The patch this binder covers is mostly greasy, with a few polar groups around it. It is formed by one helix of the target, the loop after it and the neighbouring strands. The target is a bacterial acetyltransferase of the GNAT family, a group of enzymes that move an acetyl group from acetyl-CoA to an acceptor molecule. The binder is a 65-residue miniprotein that meets this patch with one helix and a small sheet. Both the structures and the effects on binding described here are computed estimates, and no experiment has tested them.

Target sequence: MNFDTRPYQPSDLLYLRQIYLASRTVAFTWESPQGYQLEDFDQATRDEVIWVAAVGDRPVGYISWWEPDNFVHHLFIDPHFTRRGIGSALLHSCLTQVGRPVSLKCVQRNTAAIAFYVSQGWWIVSTGHSPEGAYYRMVFDQE

Starting binder sequence: DLNYTMEELREILKELLEEVHREYGMPVARRNGTVFVDGDKLYLLFVYRGEVYKIEIPKDSKYFR

Predicted starting complex, target first:
């Protein structure tokens, strides 16, 4: 399965909303109320820079970057397309365009994401708490 | 508050991963581990064969100051 990464374009919107919703739904347990809306993506990524991974014209993942803090906000992959190098490709697309250090937050219970970021050269520098739970703040500070 | 430079943390990581290899037979590359402070505690976190391990460093170890 071949994919390409590219900048976001307006025709991606509905696909990225779906990827966002699916990723947030999988991350929450049965106890979460049904509070997520497709339009929550719009607000969450407002004014952020987005790169998309696509198979042909179909987006299958995205990374969003908040320039004021040099912060990776979202890295979400369609659940049907995981473990195909899409996450690495999206990180590469972002990291080649931005300065150092770059930071992100990763919920501590998401051990798959922690393993991924550690293997990609990210370091844990602090911890914190949010409504989604305890998180690690991680940084990338390599060329 | 515990204070370490990144250089100090990298050296601690190197030594801790050598101990993990010696004591548990787990050869972990430095790129697959990290050492960090959380409050008054020091942690080693590493990935081995796709699993995440988080180990609290004992306060009586040589790594505390």
């Amino acid at each position: 399965m071949n994919f390409d990464t590219r900048p976001y374009q307006p025709s991606d919107l509905l696909y990225l909303r779906q990827i966002y919703l699916a990723s947030r739904t999988v991350a929450f347990t049965w106890e979460s109320p049904q509070g997520y809306q497709l339009e929550d993506f719009d607000q969450a990524t407002r004014d952020e820079v987005i790169w998309v991974a696509a198979v042909g014209d179909r987006p299958v993942g995205y990374i969003s970057w908040w320039e004021p803090d040099n912060f990776v906000h979202h890295l979400f992959i369609d659940p049907h397309f995981t473990r195909r190098g899409i996450g690495s490709a999206l990180l590469h697309s972002c990291l080649t365009q931005v300065g150092r250090p770059v930071s992100l937050k990763c919920v501590q219970r998401n051990t798959a994401a922690i393993a991924f970021y550690v293997s990609q050269g990210w370091w844990i520098v602090s911890t914190g708490h949010s409504p989604e739970g305890a998180y690690y703040r991680m940084v990338f500070d390599q060329e | 508050d515990l204070n370490y430079t990144m250089e100090e943390l990298r050296e601690i990581l190197k030594e801790l991963l050598e101990e993990v290899h010696r004591e548990y037979g787990m050869p972990v590359a430095r790129r697959n581990g990290t050492v960090f402070v959380d409050g008054d505690k020091l942690y080693l976190l590493f990935v081995y064969r796709g699993e995440v391990y988080k180990i609290e460093i004992p306060k009586d170890s040589k790594y505390f100051r």

On the target, T111, I114, A115, V118 and S119 line the helical side of the patch, W123, I124, V125, T127 and Y136 sit in strands, and D141 is in a loop. In the starting model, the binder's helix lays M6, R10 and L13 against the target's W123. Its first strand brings T34 to W123 and I124, F36 to I124 and Y136, and D38 to T127, where it hydrogen-bonds. Behind that, L45 touches I114, I124 and Y136, V47 touches A115 and V118, V52 touches T111 and A115, and K54 hydrogen-bonds to Y136.

Each design below makes one change to the best version so far, which I call the baseline.

## Y24K

This design changes Y24, near the end of the binder's helix, to lysine. It scores far above the baseline and becomes the new one. Neither the old tyrosine nor the new lysine has a lasting contact with the target, so the interface doesn't explain the gain. The change does swap an aromatic side chain for a charged one, which may suit a position away from the contact surface, but that is only a guess.

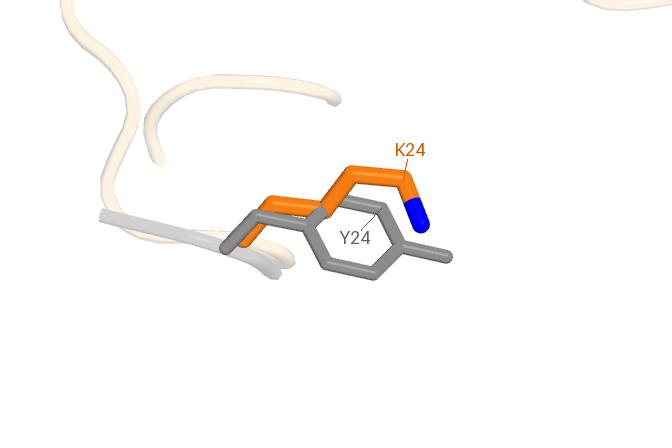
Close-up of Y24K, with the old side chain in gray and the new one in orange; target residues would be blue, but none is close enough to be drawn. Each close-up shows one of several predicted models, with close polar atoms joined by dashes; the text follows the consensus of the predictions, so the two can differ.

## L9N

Here L9, on the binder's helix, becomes asparagine. The design is inferior to the baseline by the score, so leucine stays. L9 lies against the target's W123, and N9 still reaches it, but the neighbouring R10 and L13 both lose their contacts with that tryptophan. Asparagine is smaller and more polar than leucine, so it is probably a poorer partner for a large aromatic surface.

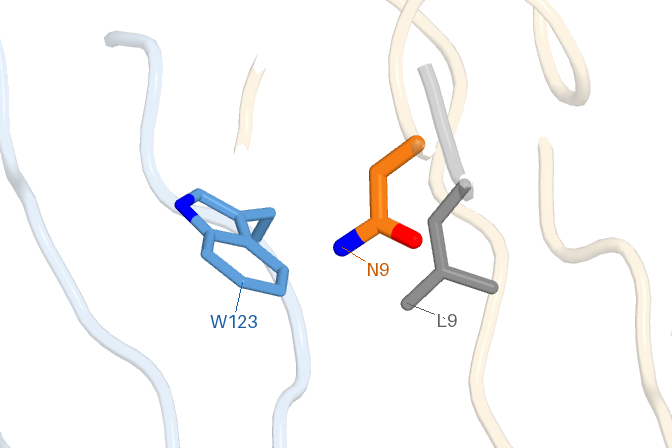
Close-up of L9N beside the target's W123.

## L13N

The same swap, leucine to asparagine, is now made one helical turn further along, at L13. This design scores above the baseline, and N13 is carried forward. Both side chains touch the target's W123, so the listed contacts look the same before and after and don't account for the gain. At this position, at least, the model does not need a greasy side chain against the tryptophan.

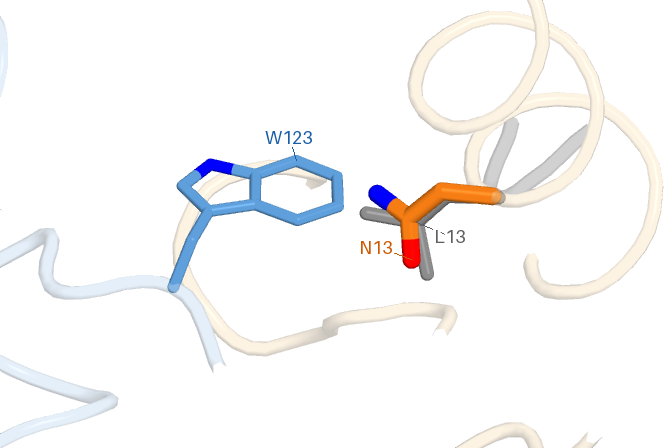
Close-up of L13N beside the target's W123.

## G33H

G33 sits in the binder's first strand, and this design gives it a histidine side chain. The predicted effect is strongly negative, and the glycine is kept. G33 makes only marginal contact with the target's V118 and W123; H33 keeps a marginal contact with V118 and loses the one with W123. The likely problem is size: a ring has to fit where there was no side chain at all, and it gains no new contact in return.

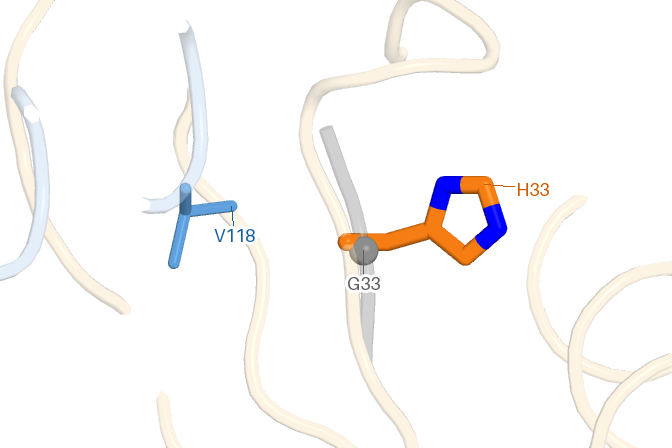
Close-up of G33H, with the target's V118 drawn.

## T34Y

The next change puts tyrosine at T34, in the middle of the first strand. The design is far inferior by the score, and the baseline stands. T34 touches the target's W123 and I124, and its side chain hydrogen-bonds to the backbone of I124. For Y34 the model gives no placement reliable enough to read contacts from. Tyrosine also carries a hydroxyl, so its much greater bulk is the more likely trouble.

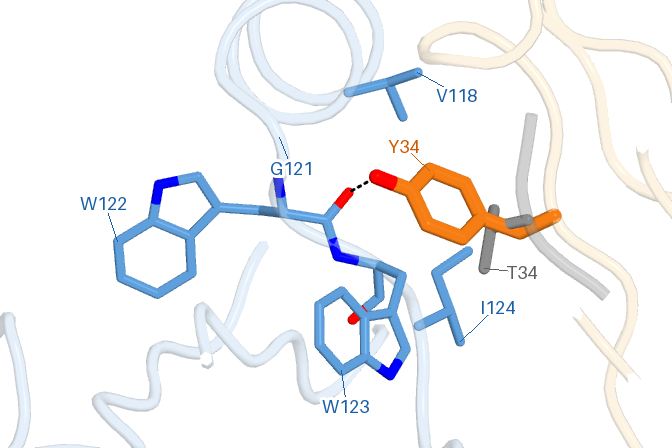
Close-up of T34Y, with the target's V118, G121, W122, W123 and I124 drawn.

## F36V

F36, also in the first strand, is cut down to valine. This design scores far below the baseline, so phenylalanine remains. F36 rests on the target's I124 and Y136, one greasy residue and one aromatic. The modelled position of V36 is too uncertain to say what it touches. Valine is still hydrophobic, but it is smaller and has no ring, and either loss could matter here.

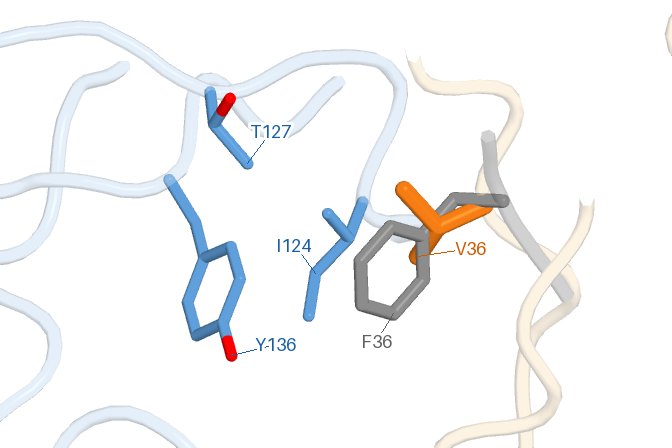
Close-up of F36V, with the target's I124, T127 and Y136 drawn.

## V52N

V52, in the binder's third strand, becomes asparagine. The predicted effect is negative, and large; the valine stays. In the baseline V52 lies against the target's T111, I114 and A115. N52 gives up that packing for a single side-chain hydrogen bond to the backbone of T111. One polar contact apparently doesn't repay the loss of a greasy side chain on a largely nonpolar spot.

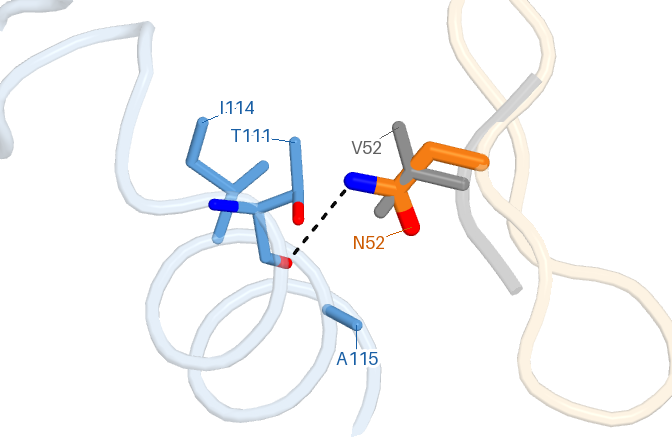
Close-up of V52N, with the target's T111, I114 and A115 drawn.

## F36H

Back at F36, this design tries histidine. It scores level with the baseline, which is therefore left unchanged. H36 keeps both of the contacts F36 makes, with the target's I124 and Y136. Histidine is more polar than phenylalanine but is also a flat aromatic ring, which may be why it is tolerated.

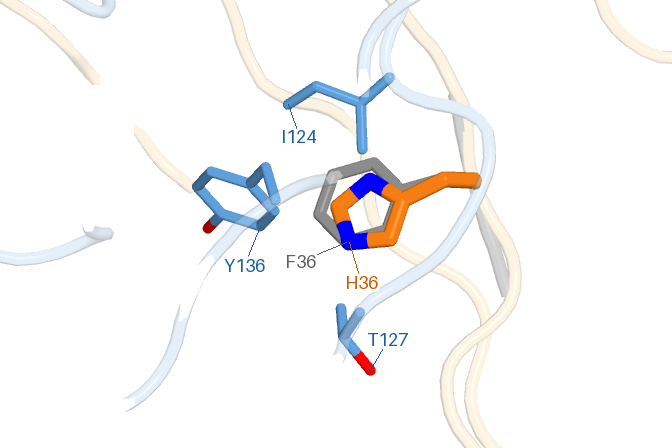
Close-up of F36H, with the target's I124, T127 and Y136 drawn.

## F36I

Isoleucine is the next side chain at F36. By the score this design is far inferior to the baseline, and F36 is retained. As with valine, the model can't place the new side chain with confidence, so its contacts with I124 and Y136 can't be judged. Isoleucine is larger than valine and just as greasy, which suggests that hydrophobicity alone is not enough here.

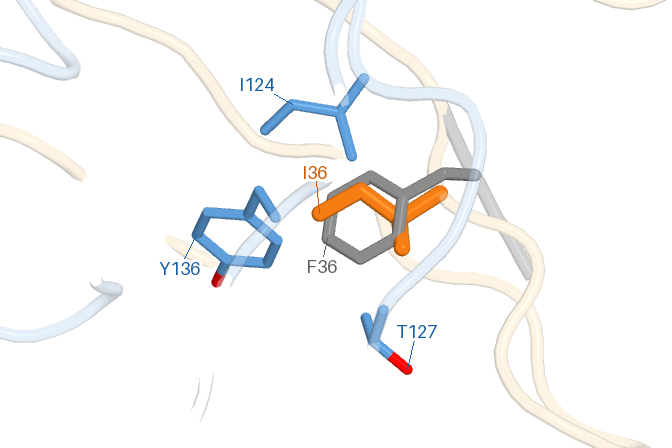
Close-up of F36I, with the target's I124, T127 and Y136 drawn.

## T34G

This design strips T34 back to glycine. It falls far below the baseline, so threonine is kept. With no side chain, position 34 loses its packing on I124 and its hydrogen bond to that residue's backbone, and only grazes W123. F36 picks up a contact with the target's T127, but that doesn't rescue the score. The small, polar threonine side chain seems to be doing real work here in the model.

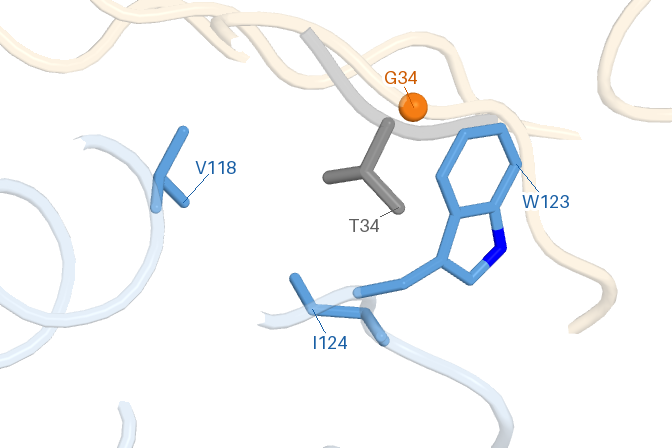
Close-up of T34G, with the target's V118, W123 and I124 drawn.

## V35Y

V35, between T34 and F36 in the first strand, is changed to tyrosine. The predicted effect is strongly negative, and the baseline keeps its valine. The direct contacts give little clue: both V35 and Y35 make only light contact with the target's W123 and I124, and F36 even gains a contact with T127. Tyrosine's extra bulk may be the cost, but the contact list can't confirm it.

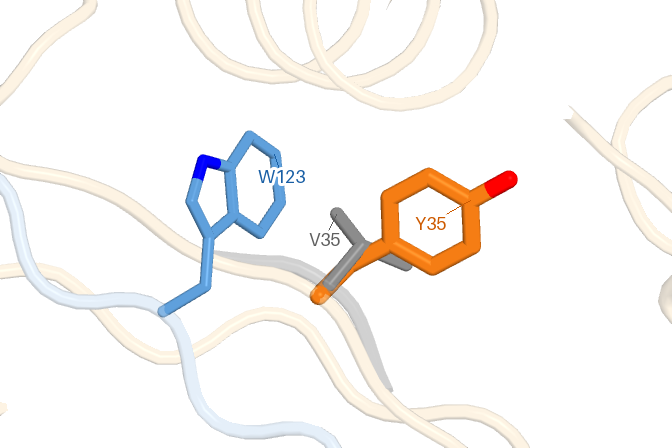
Close-up of V35Y beside the target's W123.

## K54Y

In the third strand, K54 becomes tyrosine. This design is inferior by the score, though not by a large margin, and lysine stays. K54 hydrogen-bonds to the target's Y136, while Y54 only skims that residue and makes no hydrogen bond. Losing that polar link is the simplest explanation for the drop.

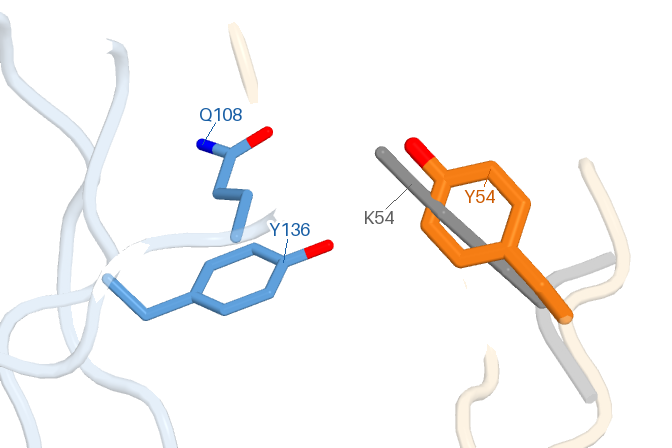
Close-up of K54Y, with the target's Q108 and Y136 drawn.

## N13H

The helix position that now carries asparagine is changed again, this time to histidine. The design scores far below the baseline, and N13 is kept. N13 touches the target's W123; H13 has no lasting contact with the target. Both side chains are polar, so polarity alone can't explain why one suits this position and the other doesn't. Histidine's larger ring may simply fit less well.

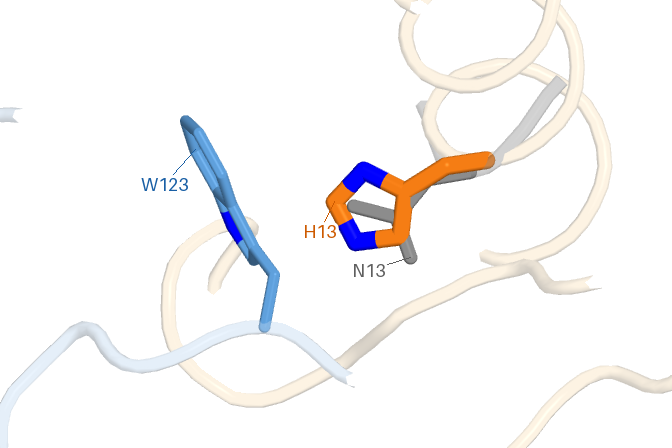
Close-up of N13H beside the target's W123.

## R31L

R31, in the loop just before the first strand, is replaced by leucine. The predicted effect is positive, and L31 joins the baseline. R31 has only slight contact with the target's V118, S119 and G121, and L31 has no steady contact at all. Next door, though, N32 now settles against V118 and S119. The gain may therefore be indirect, since leucine itself adds nothing visible at the interface.

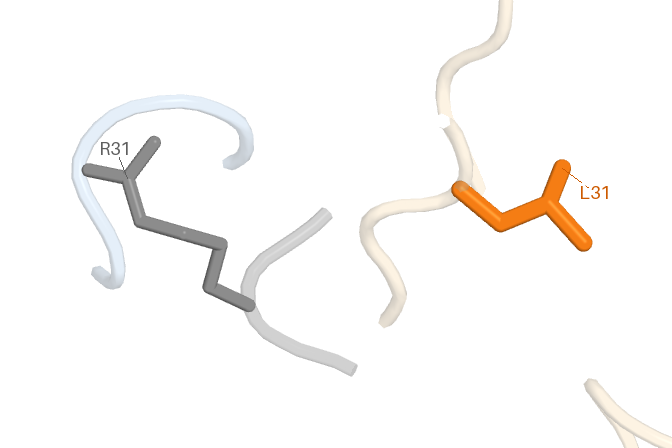
Close-up of R31L, with the old binder laid onto the new pose; no target residue is close enough to be drawn.

## G50M

G50 lies in a loop of the binder, and here it takes on a methionine side chain. The design is on a par with the baseline, so glycine is left in place. G50 just reaches the target's A115, whereas M50 packs against it properly. That is a fuller greasy contact, yet the score doesn't reward it, and the contacts don't show what offsets it.

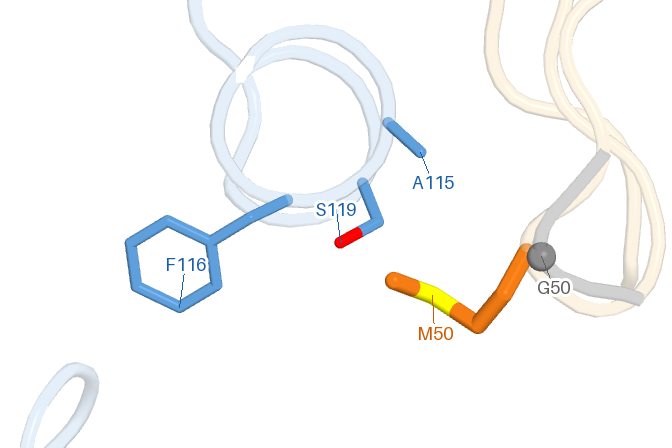
Close-up of G50M, with the target's A115, F116 and S119 drawn.

## R10L

This design changes R10, on the binder's helix, to leucine. Its score is essentially that of the baseline, and the arginine stays. Both R10 and L10 lie against the target's W123, while the nearby M6 loses its contact with V125. A tryptophan can pair with either a long charged side chain or a greasy one, so the near tie is plausible.

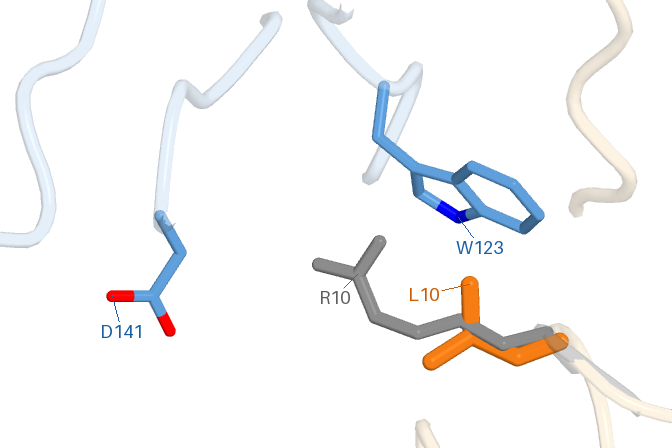
Close-up of R10L, with the target's W123 and D141 drawn.

## N32R

At the start of the first strand, N32 becomes arginine. The score hardly moves, and N32 is retained. Both side chains rest on the target's V118 and S119. Arginine's added length and positive charge bring no further contact, which fits the flat result.

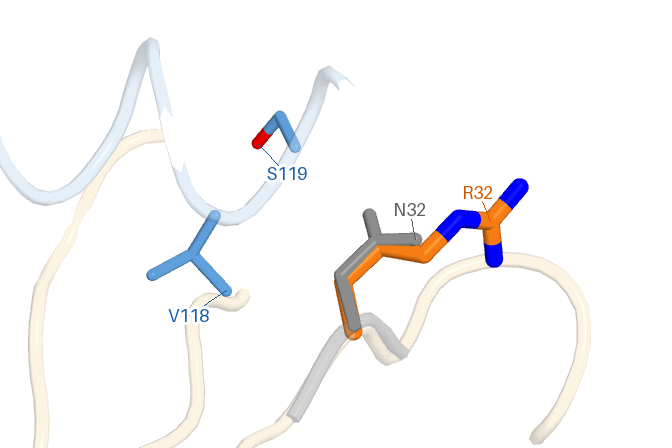
Close-up of N32R, with the target's V118 and S119 drawn.

## F36Y

F36 is now changed to tyrosine. The design neither gains nor loses appreciably against the baseline, which stays as it is. Y36 keeps the contacts with the target's I124 and Y136 and adds a hydrogen bond to Y136. At the same time, K54 loses its own hydrogen bond to Y136. One polar link seems to replace another, which may be why there is no net gain.

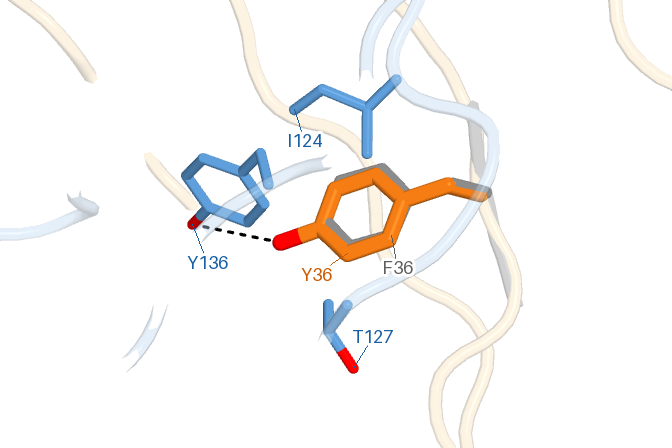
Close-up of F36Y, with the target's I124, T127 and Y136 drawn.

## F36L

This design puts leucine at F36. It is far inferior by the score, and phenylalanine stays. L36 still touches the target's I124 but no longer Y136. Around it, M6 loses V125, and D38 loses both its packing on T127 and its hydrogen bond to it. Leucine is greasy and fairly large but has no ring, so the missing aromatic group is a likely part of the problem.

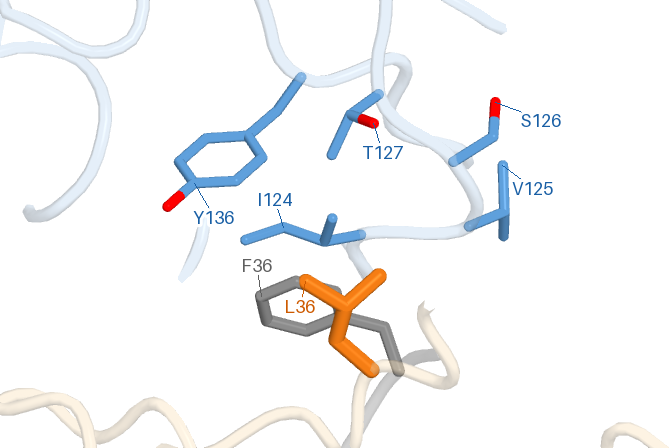
Close-up of F36L, with the target's I124, V125, S126, T127 and Y136 drawn.

## The final design

The best design carries Y24K, L13N and R31L, and it scores far above the starting binder.

Final binder sequence: DLNYTMEELREINKELLEEVHREKGMPVARLNGTVFVDGDKLYLLFVYRGEVYKIEIPKDSKYFR

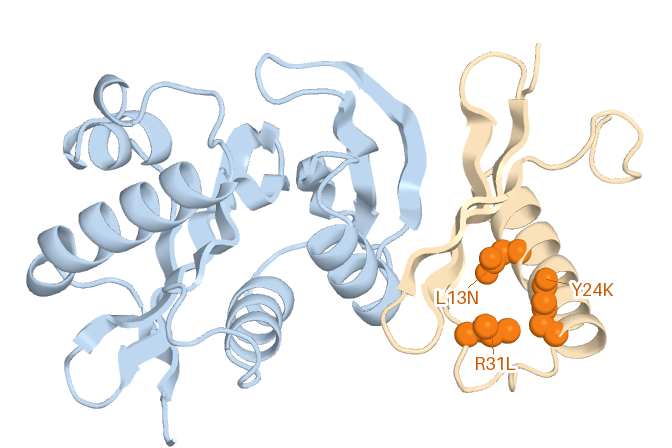
The whole final complex, with the target in pale blue, the binder in pale orange and the side chains that differ from the start shown as orange spheres.

## What this target wants from a binder

The predictions favor a first strand that is left largely alone. Position 36 faces the target's I124 and Y136 and wants an aromatic ring: phenylalanine, histidine and tyrosine score alike, while valine, isoleucine and leucine all fall far behind. Position 34 favors threonine, small but able to hydrogen-bond to the backbone of I124; glycine and tyrosine both do badly. Bulk is best avoided at G33 and V35, at least in the form of the histidine and tyrosine tried there. V35 also hydrogen-bonds to W123 through its own backbone in the final model. D38, which hydrogen-bonds to T127, was never varied, so its importance is only suggested.

Over the target's helix, position 52 favors a greasy side chain against T111, I114 and A115. L45 and V47 make similar contacts nearby but were not tested. K54 is worth keeping for its hydrogen bond to Y136, at least in preference to tyrosine.

Around W123 the rule depends on the position. Leucine is favored over asparagine at 9, asparagine over both leucine and histidine at 13, and arginine and leucine come out even at 10. At the edge of the patch, N32 tolerates arginine and G50 tolerates methionine, without benefit from either. Y24K and R31L show that a change with no steady contact of its own can still raise the predicted score, for reasons the contacts leave open.